An antibody Fv against a Rhizobium DUF6894 protein

The surface covered by this antibody Fv, on a DUF6894 domain-containing protein from Rhizobium sp. NFR07, spanned the face of one helix, a second helical stretch, and a loop leading into a further helix. It was largely hydrophobic, with charged side chains scattered among its phenylalanines. All structures and effects on binding described here came from a structure prediction model, and none from a laboratory test.

Target sequence: MQIFHFNVIYPNKIIPDLEGSAFSDHADAQREAFRSLCSIVANDVEKGRRIEVRQIDVLAPDGSKLHSVTLAELITAVVPFDDDLFFSEVAEQLTRTGELDA

Starting design: VH: QVQLVQSGAEVKKPGSSVKVSCKASGGILIPHHISWVRQAPGQGLEWMGWINTFNGKTNYAQKFQGRVIITADESSNTAYMELNSLKSEDTAVYYCAKIYIEITFRRGYYYTSNLDIWGQGTMVTVSS VL: DIVLTQTPLSLPVSLGDQASISCRSSQSVSSPRVKNALHWYLQKPGQSPKLLIYKVSNRASGVPDRFSGSGSGTDFTLKISRVEAEDLGVYFCSQAGPGLRTTFGAGTKLELK

Modelled complex:
């Protein structure tokens, strides 16, 4: 068992994990970091909050960064790239809000 | 940096099946999309399909629809490609590769993708 | 699916030469949902392919600046300003379209005269 720390990164702040958690290896810690990111985003969506989290950094006890799991990775995992209807609906919604200018 | 390590070479008889593994090391497989590409001796690259390792959804090239099954196993950190009803023309090196995706939410919803990390390849020989 | 036609299929060179490889697509590589997704891969002898150029003109990490990509619409070009021995191999253009569906050109073998 080895201790890992999970710092949650926002645009303007970092929420440090001072206690850390024990995992059998680096891969298990990385999987938990991804699950934690999913939970943060799911909670924000449930409560109607803006999704502002950017990533969770997985750190060794000496503070060195071992890995990051990112919001971009989560989003690309859940977007249905082979569903043309989904893309059409999203584009219509964004056009109505006036947020679709390049 | 994640690396993709594939299973060893295989020799198969026509009509049988092969299952090639692709293990992520130095990182985790989830939530990446993993693509499978093959290359017959002296020939070019041929895309076979991909899997979304987060939800298990697959997309297959028409040529392989009905013969290929792509899967992923989170606990072993491994993706698999199974090709059934093998023929001599299926003799090839089979690669797995990670799909890198950039997505933009500007004036519509659009993206681009490429294959940024490749496994070392697995030779599959189909002979009588 | 989009068909990519590479020319030439074989390109004999001397070291220090400039090399130019063409890739033509059967239709535009841009669509309402997919942005100019034309890429180049290099497969050196005995190795797996590696990403060389992405999104027409962007060099992948570690790729020397003697490599450049250009083009738009259906016509794309890869240039090597000064061929070195490590550049020998097969170059593939590739496109990833809607649904992350990928096609490849037939490849161009860059080899010594």
């Amino acid at each position: 068992m080895q201790i890992f720390h999970f710092n949650v990164i926002y645009p303007n702040k970092i929420i440090p994990d001072l206690e850390g958690s024990a995992f059998s290896d680096h891969a298990d810690a990385q999987r938990e970091a991804f699950r934690s990111l999913c939970s943060i985003v799911a909670n924000d969506v449930e409560k109607g909050r803006r999704i502002e989290v950017r990533q969770i950094d997985v750190l060794a006890p000496d503070g060195s960064k071992l890995h990051s799991v990112t919001l971009a990775e989560l989003i690309t995992a859940v977007v249905p790239f082979d569903d043309d209807l989904f893309f059409s609906e999203v584009a219509e919604q964004l056009t109505r809000t006036g947020e679709l200018d390049a | 940096q994640v690396q993709l390590v594939q299973s060893g070479a295989e020799v198969k008889k026509p009509g049988s099946s092969v299952k090639v593994s692709c293990k992520a090391s130095g990182g985790i497989l989830i939530p990446h999309h993993i693509s499978w590409v093959r290359q017959a001796p002296g020939q070019g690259l041929e895309w076979m399909g991909w899997i979304n390792t987060f939800n298990g959804k697959t997309n297959y090239a028409q040529k392989f629809q009905g013969r290929v099954i792509i899967t992923a196993d989170e606990s072993s950190n491994t993706a698999y490609m199974e090709l059934n009803s093998l023929k001599s023309e299926d003799t090839a090196v089979y690669y797995c590769a990670k799909i890198y995706i950039e997505i933009t939410f500007r004036r519509g919803y659009y993206y681009t993708s490429n294959l940024d990390i490749w496994g070392q390849g697995t030779m599959v020989t189909v002979s009588s | 699916d989009i068909v990519l036609t590479q020319t030439p299929l074989s390109l004999p060179v001397s070291l220090g030469d400039q090399a130019s490889i063409s890739c033509r697509s059967s239709q535009s590589v841009s669509s309402p949902r997919v942005k100019n997704a034309l890429h180049w891969y290099l497969q050196k002898p005995g190795q797996s392919p590696k990403l060389l150029i992405y999104k027409v003109s962007n060099r992948a990490s570690g790729v020397p600046d003697r490599f450049s990509g250009s083009g738009s619409g259906t016509d794309f070009t890869l240039k090597i300003s000064r061929v070195e021995a490590e550049d020998l191999g097969v170059y593939f253009c590739s496109q990833a379209g809607p649904g992350l569906r990928t096609t490849f050109g037939a490849g161009t073998k860059l080899e010594l005269k």

Numbering is sequential along each chain. Binder residues carry VH or VL, and the rest belong to the target. Initially, CDR-H1 lay along the helix bearing R31 and F34, CDR-H2 reached A77 and D82, and both heavy and light chains met F81. Each variant was made from the best design so far, the working design, and compared with it.

The first variant combined VH N52S/N59D with VL G99V. VH N52 had hydrogen-bonded to the A77 backbone, VH N59 had grazed D82, and VL G99 had shared a backbone hydrogen bond with F81. It came out far behind in the prediction, with no reliable placement on the target. Serine may have been too short, aspartate repelled by D82, or valine too bulky for the close backbone approach.

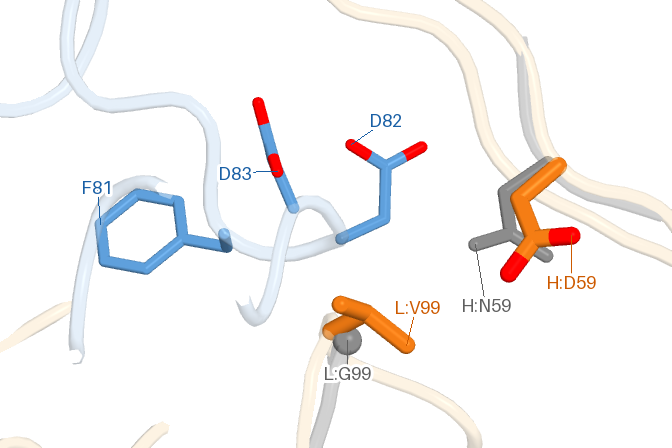
VL G99V and VH N59D near F81, D82 and D83, laid onto the earlier design's pose, with old side chains gray, new ones orange and target residues blue. Dashes in these pictures mark polar contacts in a single prediction; the text goes by what most predictions agree on, which may be fewer bonds.

Next came VH H33I/I101L with VL K35G. VH H33 had rested against F81 and VH I101 against T76 and F81, while VL K35 had no lasting contact. The prediction put this far behind and left its docking uncertain. Both heavy-chain replacements were hydrophobic, which suggested that hydrophobicity alone was not enough around F81, though the glycine could also have loosened CDR-L1.

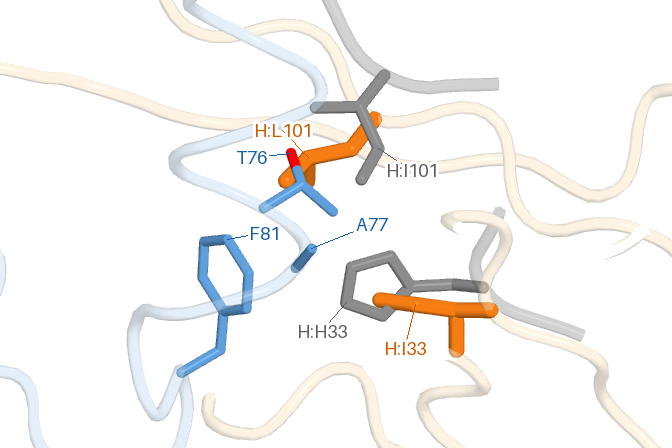
VH I101L and VH H33I with T76, A77 and F81.

VH K57H with VL R33Y replaced a lysine salt-bridged to D82 and an arginine lying against F87. This variant came out far ahead in the prediction and became the working design. VH H57 hydrogen-bonded to D82, and the unchanged VH N59 now did too. VL Y33 met F87 and S88 and hydrogen-bonded to the S88 backbone. Tyrosine plausibly suited that spot by offering both a ring and a hydroxyl, but the gain could not be divided between the mutations.

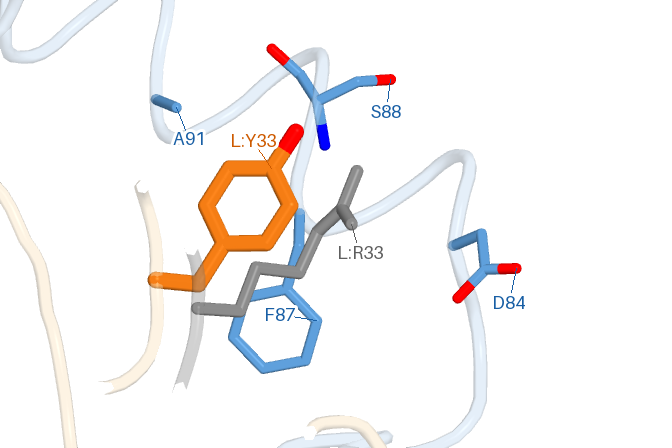
VL R33Y with D84, F87, S88 and A91.

VH I101N with VL G99S put small polar side chains in place of the isoleucine against T76 and F81 and the glycine bonded to the F81 backbone. The result fell far behind in the prediction, without a dependable binding mode. Burying an amide against a phenyl ring is usually costly, and even serine may have crowded the glycine's position.

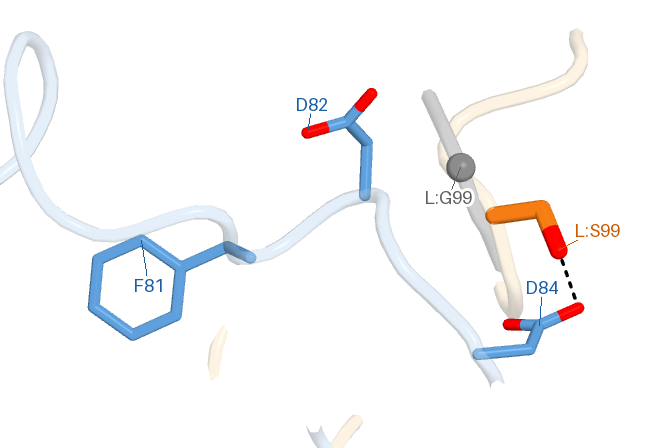
VL G99S with F81, D82 and D84.

VH H33A/I101V shortened two side chains touching F81, the second of which also touched T76. It too came out far behind in the prediction. VH V101 kept both partners, but VH A33 no longer held any contact, and the bond from VH N59 to D82 disappeared. The smaller residues probably left the space around F81 underfilled.

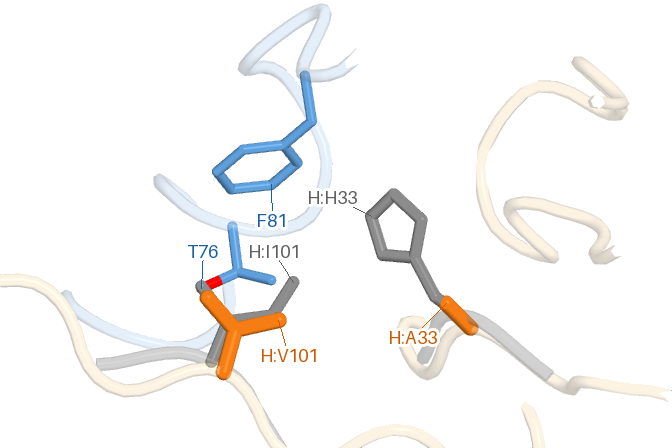
VH I101V and VH H33A with T76 and F81.

VH Y111I with VL Y33I exchanged two tyrosines, the first against F81 and F87, the second against F87 and S88. The prediction placed the pair behind. VH I111 still reached both phenylalanines, whereas VL I33 kept only F87. Lacking a hydroxyl, it gave up the bond to the S88 backbone, a likely part of the cost.

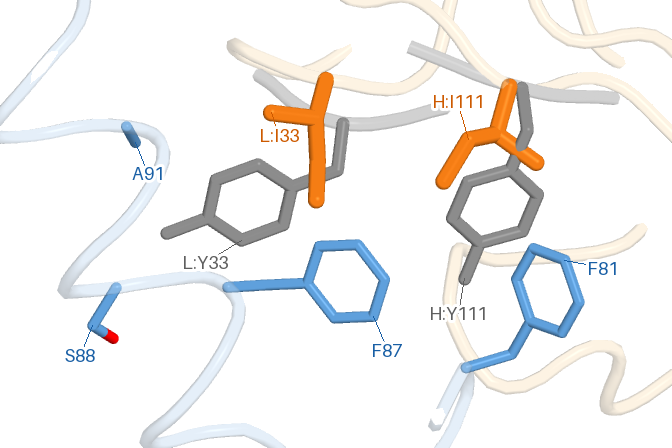
VL Y33I and VH Y111I with F81, F87, S88 and A91.

VH H57K/F105L/R107P reverted the histidine bonded to D82 and altered two CDR-H3 residues that had no persistent contact in the working design. This came out behind in the prediction. The salt bridge returned, VH N59 lost its bond to D82, and the new CDR-H3 residues stayed clear of the target. Histidine may have accommodated the neighboring asparagine better than lysine did, although proline could also have altered CDR-H3.

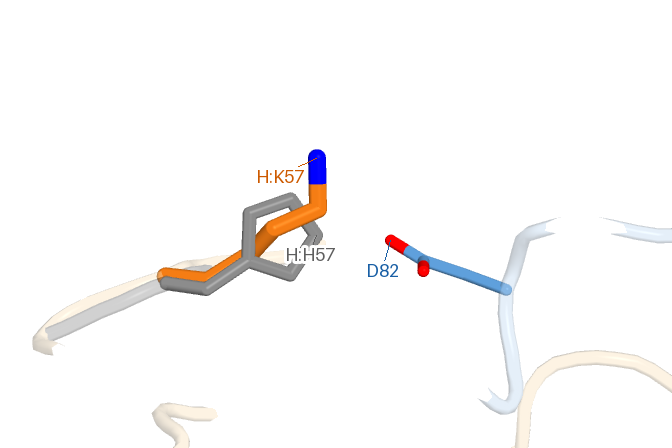
VH H57K with D82.

In VH I28Q/Y109G, the isoleucine had covered A27, Q30 and R31, with a backbone hydrogen bond to Q30, and the tyrosine had touched V90 and L94. The variant came out about level in the prediction and was not carried forward. VH Q28 kept the backbone bond and R31, VH G109 made no lasting contact, and VH P31 lost E73. These outlying contacts apparently contributed little.

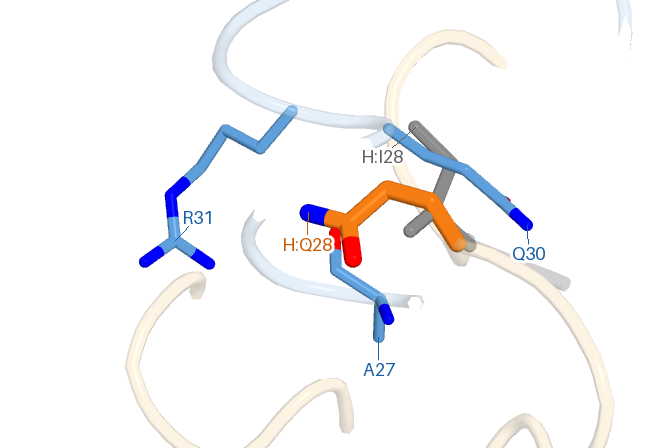
VH I28Q with A27, Q30 and R31.

VH I30L/H32Y/T112Y changed residues with little hold on the target: VH H32 had brushed E73, and the other two had no steady partner in the working design. Coming out ahead in the prediction, this became the new working design. VH L30 settled against R31 and F34, and VH F54 gained C38, while VH Y109 lost L94. VH Y32 still only brushed E73, and VH Y112 stayed off the target. A closer fit along the helix seemed the likeliest explanation, though the leucine was never tested alone.

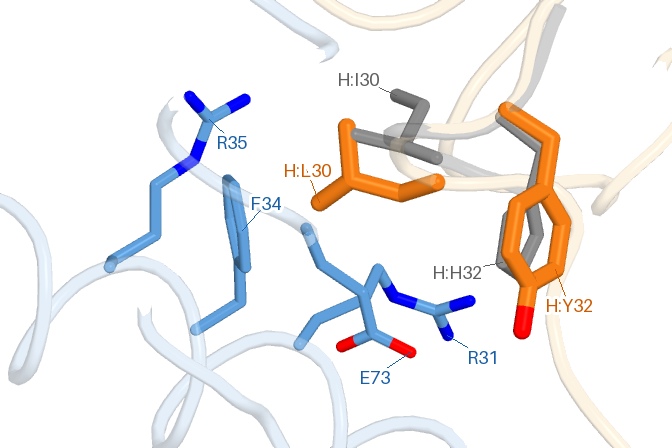
VH I30L and VH H32Y with R31, F34, R35 and E73.

VH I101A/Y111E with VL L100H replaced three residues that all touched F81, the first also meeting T76 and the second F87. The prediction left it far behind, and the Fv shifted. VH A101 and VL H100 still met F81, but VH E111 lost contact and the VL G99 backbone bond broke. VH W50 and VH I99 moved against F81, evidently without compensating. Less bulk and a new charge probably suited this hydrophobic patch poorly.

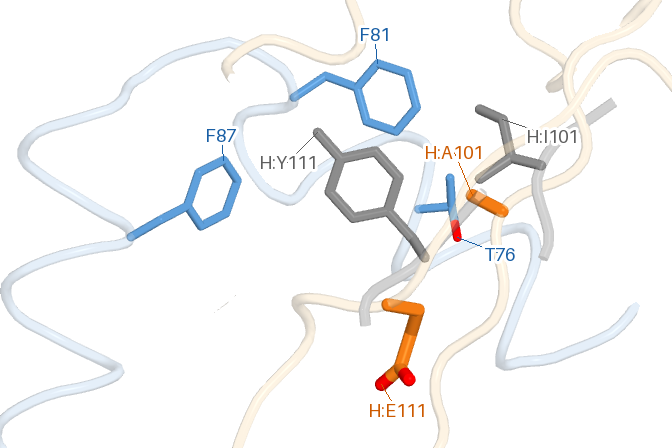
VH I101A and VH Y111E with T76, F81 and F87.

VH Y32F/H57K with VL Y33R removed the hydroxyl from a ring grazing E73 and reverted the residues bonded to D82 and the S88 backbone. It came out far behind in the prediction. VH F32 rested on E73 and VH K57 regained its salt bridge, but the bonds from VH N59 to D82 and from VL position 33 to S88 were gone, and VH Y111 lost F87. Undoing the earlier paired gain probably accounted for much of this.

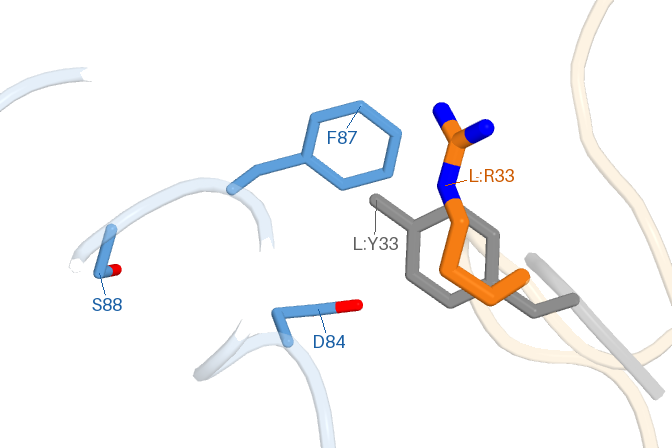
VL Y33R with D84, F87 and S88.

VH G27S/N59G with VL L100Y altered a glycine skimming Q30, the asparagine bonded to D82, and a leucine against F81. Far behind in the prediction, it could not be placed with confidence. Glycine had no side chain to offer D82, and tyrosine may have been too large beside F81.

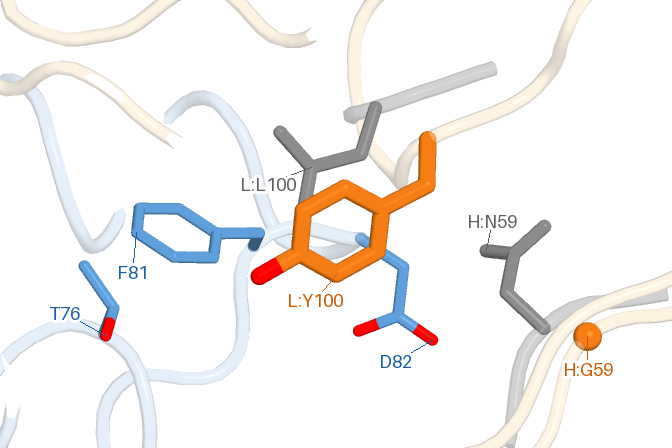
VL L100Y and VH N59G with T76, F81 and D82.

In VH T58Y/Y111M, the threonine had been marginally in touch with D82, and the tyrosine had lain against F81 and F87. This also came out far behind in the prediction. VH M111 kept both partners and VH Y58 had no stable contact, but the Fv moved. VH H33 bonded to D82 in place of VH H57 and VH N59, and VH I101 lost F81. Either a flexible methionine replacing a rigid ring or new bulk in CDR-H2 could have caused the shift.

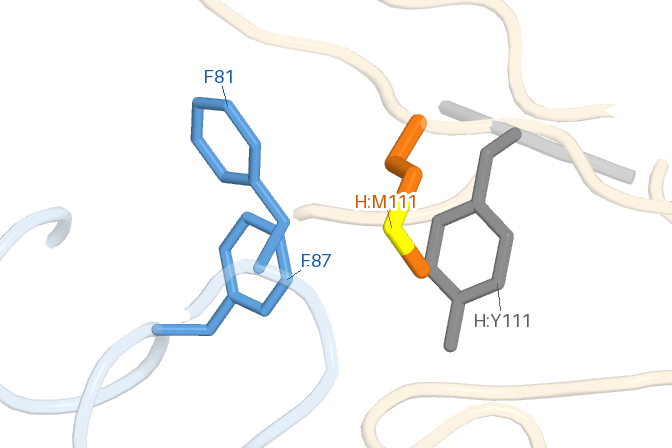
VH Y111M with F81 and F87.

VH H57K/I101L paired reversion of the histidine bonded to D82 with an isomer swap against T76 and F81. The prediction had it far behind. Lysine again formed its salt bridge while VH N59 lost its bond, and leucine kept both partners. The drop exceeded that of VH H57K/F105L/R107P, hinting that isoleucine's branching mattered, although the backgrounds differed and the contacts did not explain the gap.

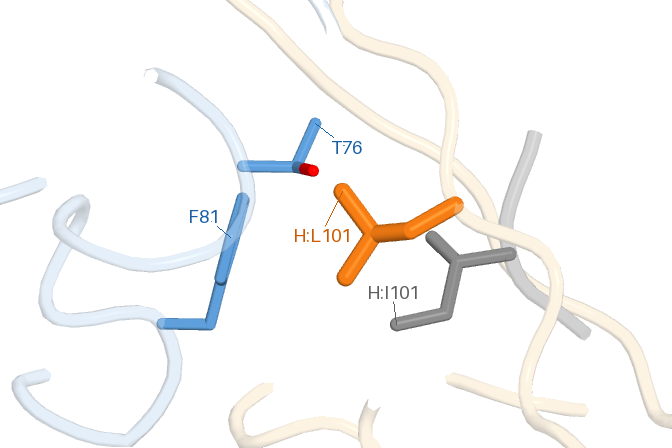
VH I101L with T76 and F81.

VH G27L/W50Y changed the glycine skimming Q30 and a tryptophan resting against D82. It came out behind in the prediction. VH L27 found no steady partner, and VH Y50 only just reached D82. The smaller ring may have supported that loop less well, or CDR-H1 may have needed its glycine.

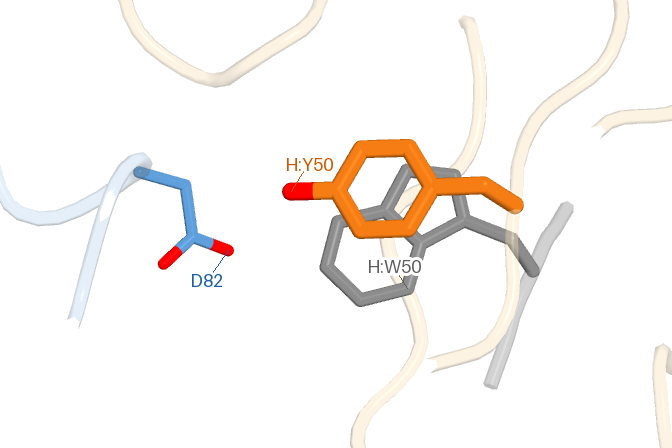
VH W50Y with D82.

VH Y32Q/N59D replaced the tyrosine brushing E73 and the asparagine bonded to D82. In the prediction, this pair came out behind. VH Q32 gained a hydrogen bond to E73, but VH D59 set a negative charge close to D82, and that repulsion probably outweighed the new bond.

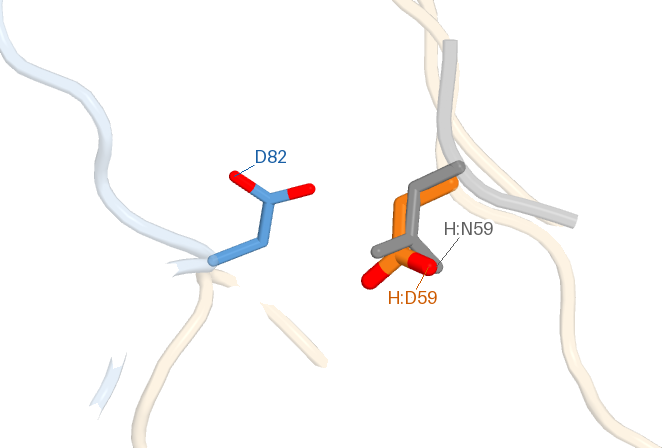
VH N59D with D82.

The best design overall carried VH I30L/H32Y/K57H/T112Y and VL R33Y. It came out far ahead of the start in the prediction, with moderate confidence in its modelled interface.

Final design: VH: QVQLVQSGAEVKKPGSSVKVSCKASGGILLPYHISWVRQAPGQGLEWMGWINTFNGHTNYAQKFQGRVIITADESSNTAYMELNSLKSEDTAVYYCAKIYIEITFRRGYYYYSNLDIWGQGTMVTVSS VL: DIVLTQTPLSLPVSLGDQASISCRSSQSVSSPYVKNALHWYLQKPGQSPKLLIYKVSNRASGVPDRFSGSGSGTDFTLKISRVEAEDLGVYFCSQAGPGLRTTFGAGTKLELK

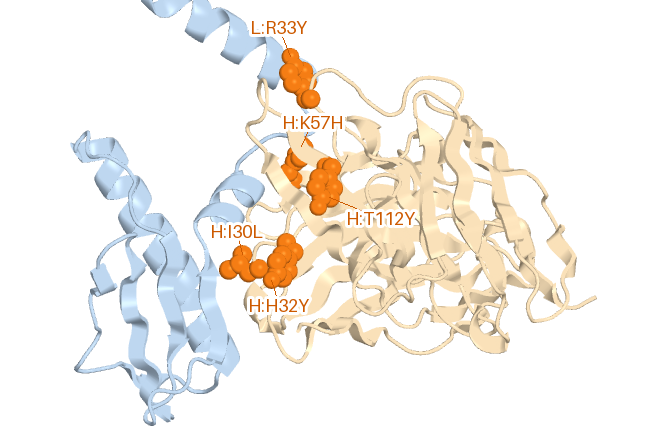
The whole final complex, with the target pale blue, the binder pale orange and side chains that differ from the start as orange spheres.

The predictions favored a close fit around F81, provided by VH H33, VH I101, VH Y111 and VL L100, with VL G99 bonding to its backbone. Every variant altering these fell behind, though always with several mutations at once. At D82 they favored hydrogen bonds from VH H57 and VH N59 over a lysine salt bridge, with VH W50 alongside. At F87 and S88 they favored VL Y33, with its ring and backbone-directed bond. The helix around F34 appeared to suit the hydrophobic VH L30 and VH F54, and VH N52 retained its bond to the A77 backbone, while the contacts of VH I28 and VH Y109 looked more forgiving. The changes to avoid, on these predictions, were smaller, bulkier or more polar side chains around F81, any side chain at VL position 99, and a negative charge beside D82.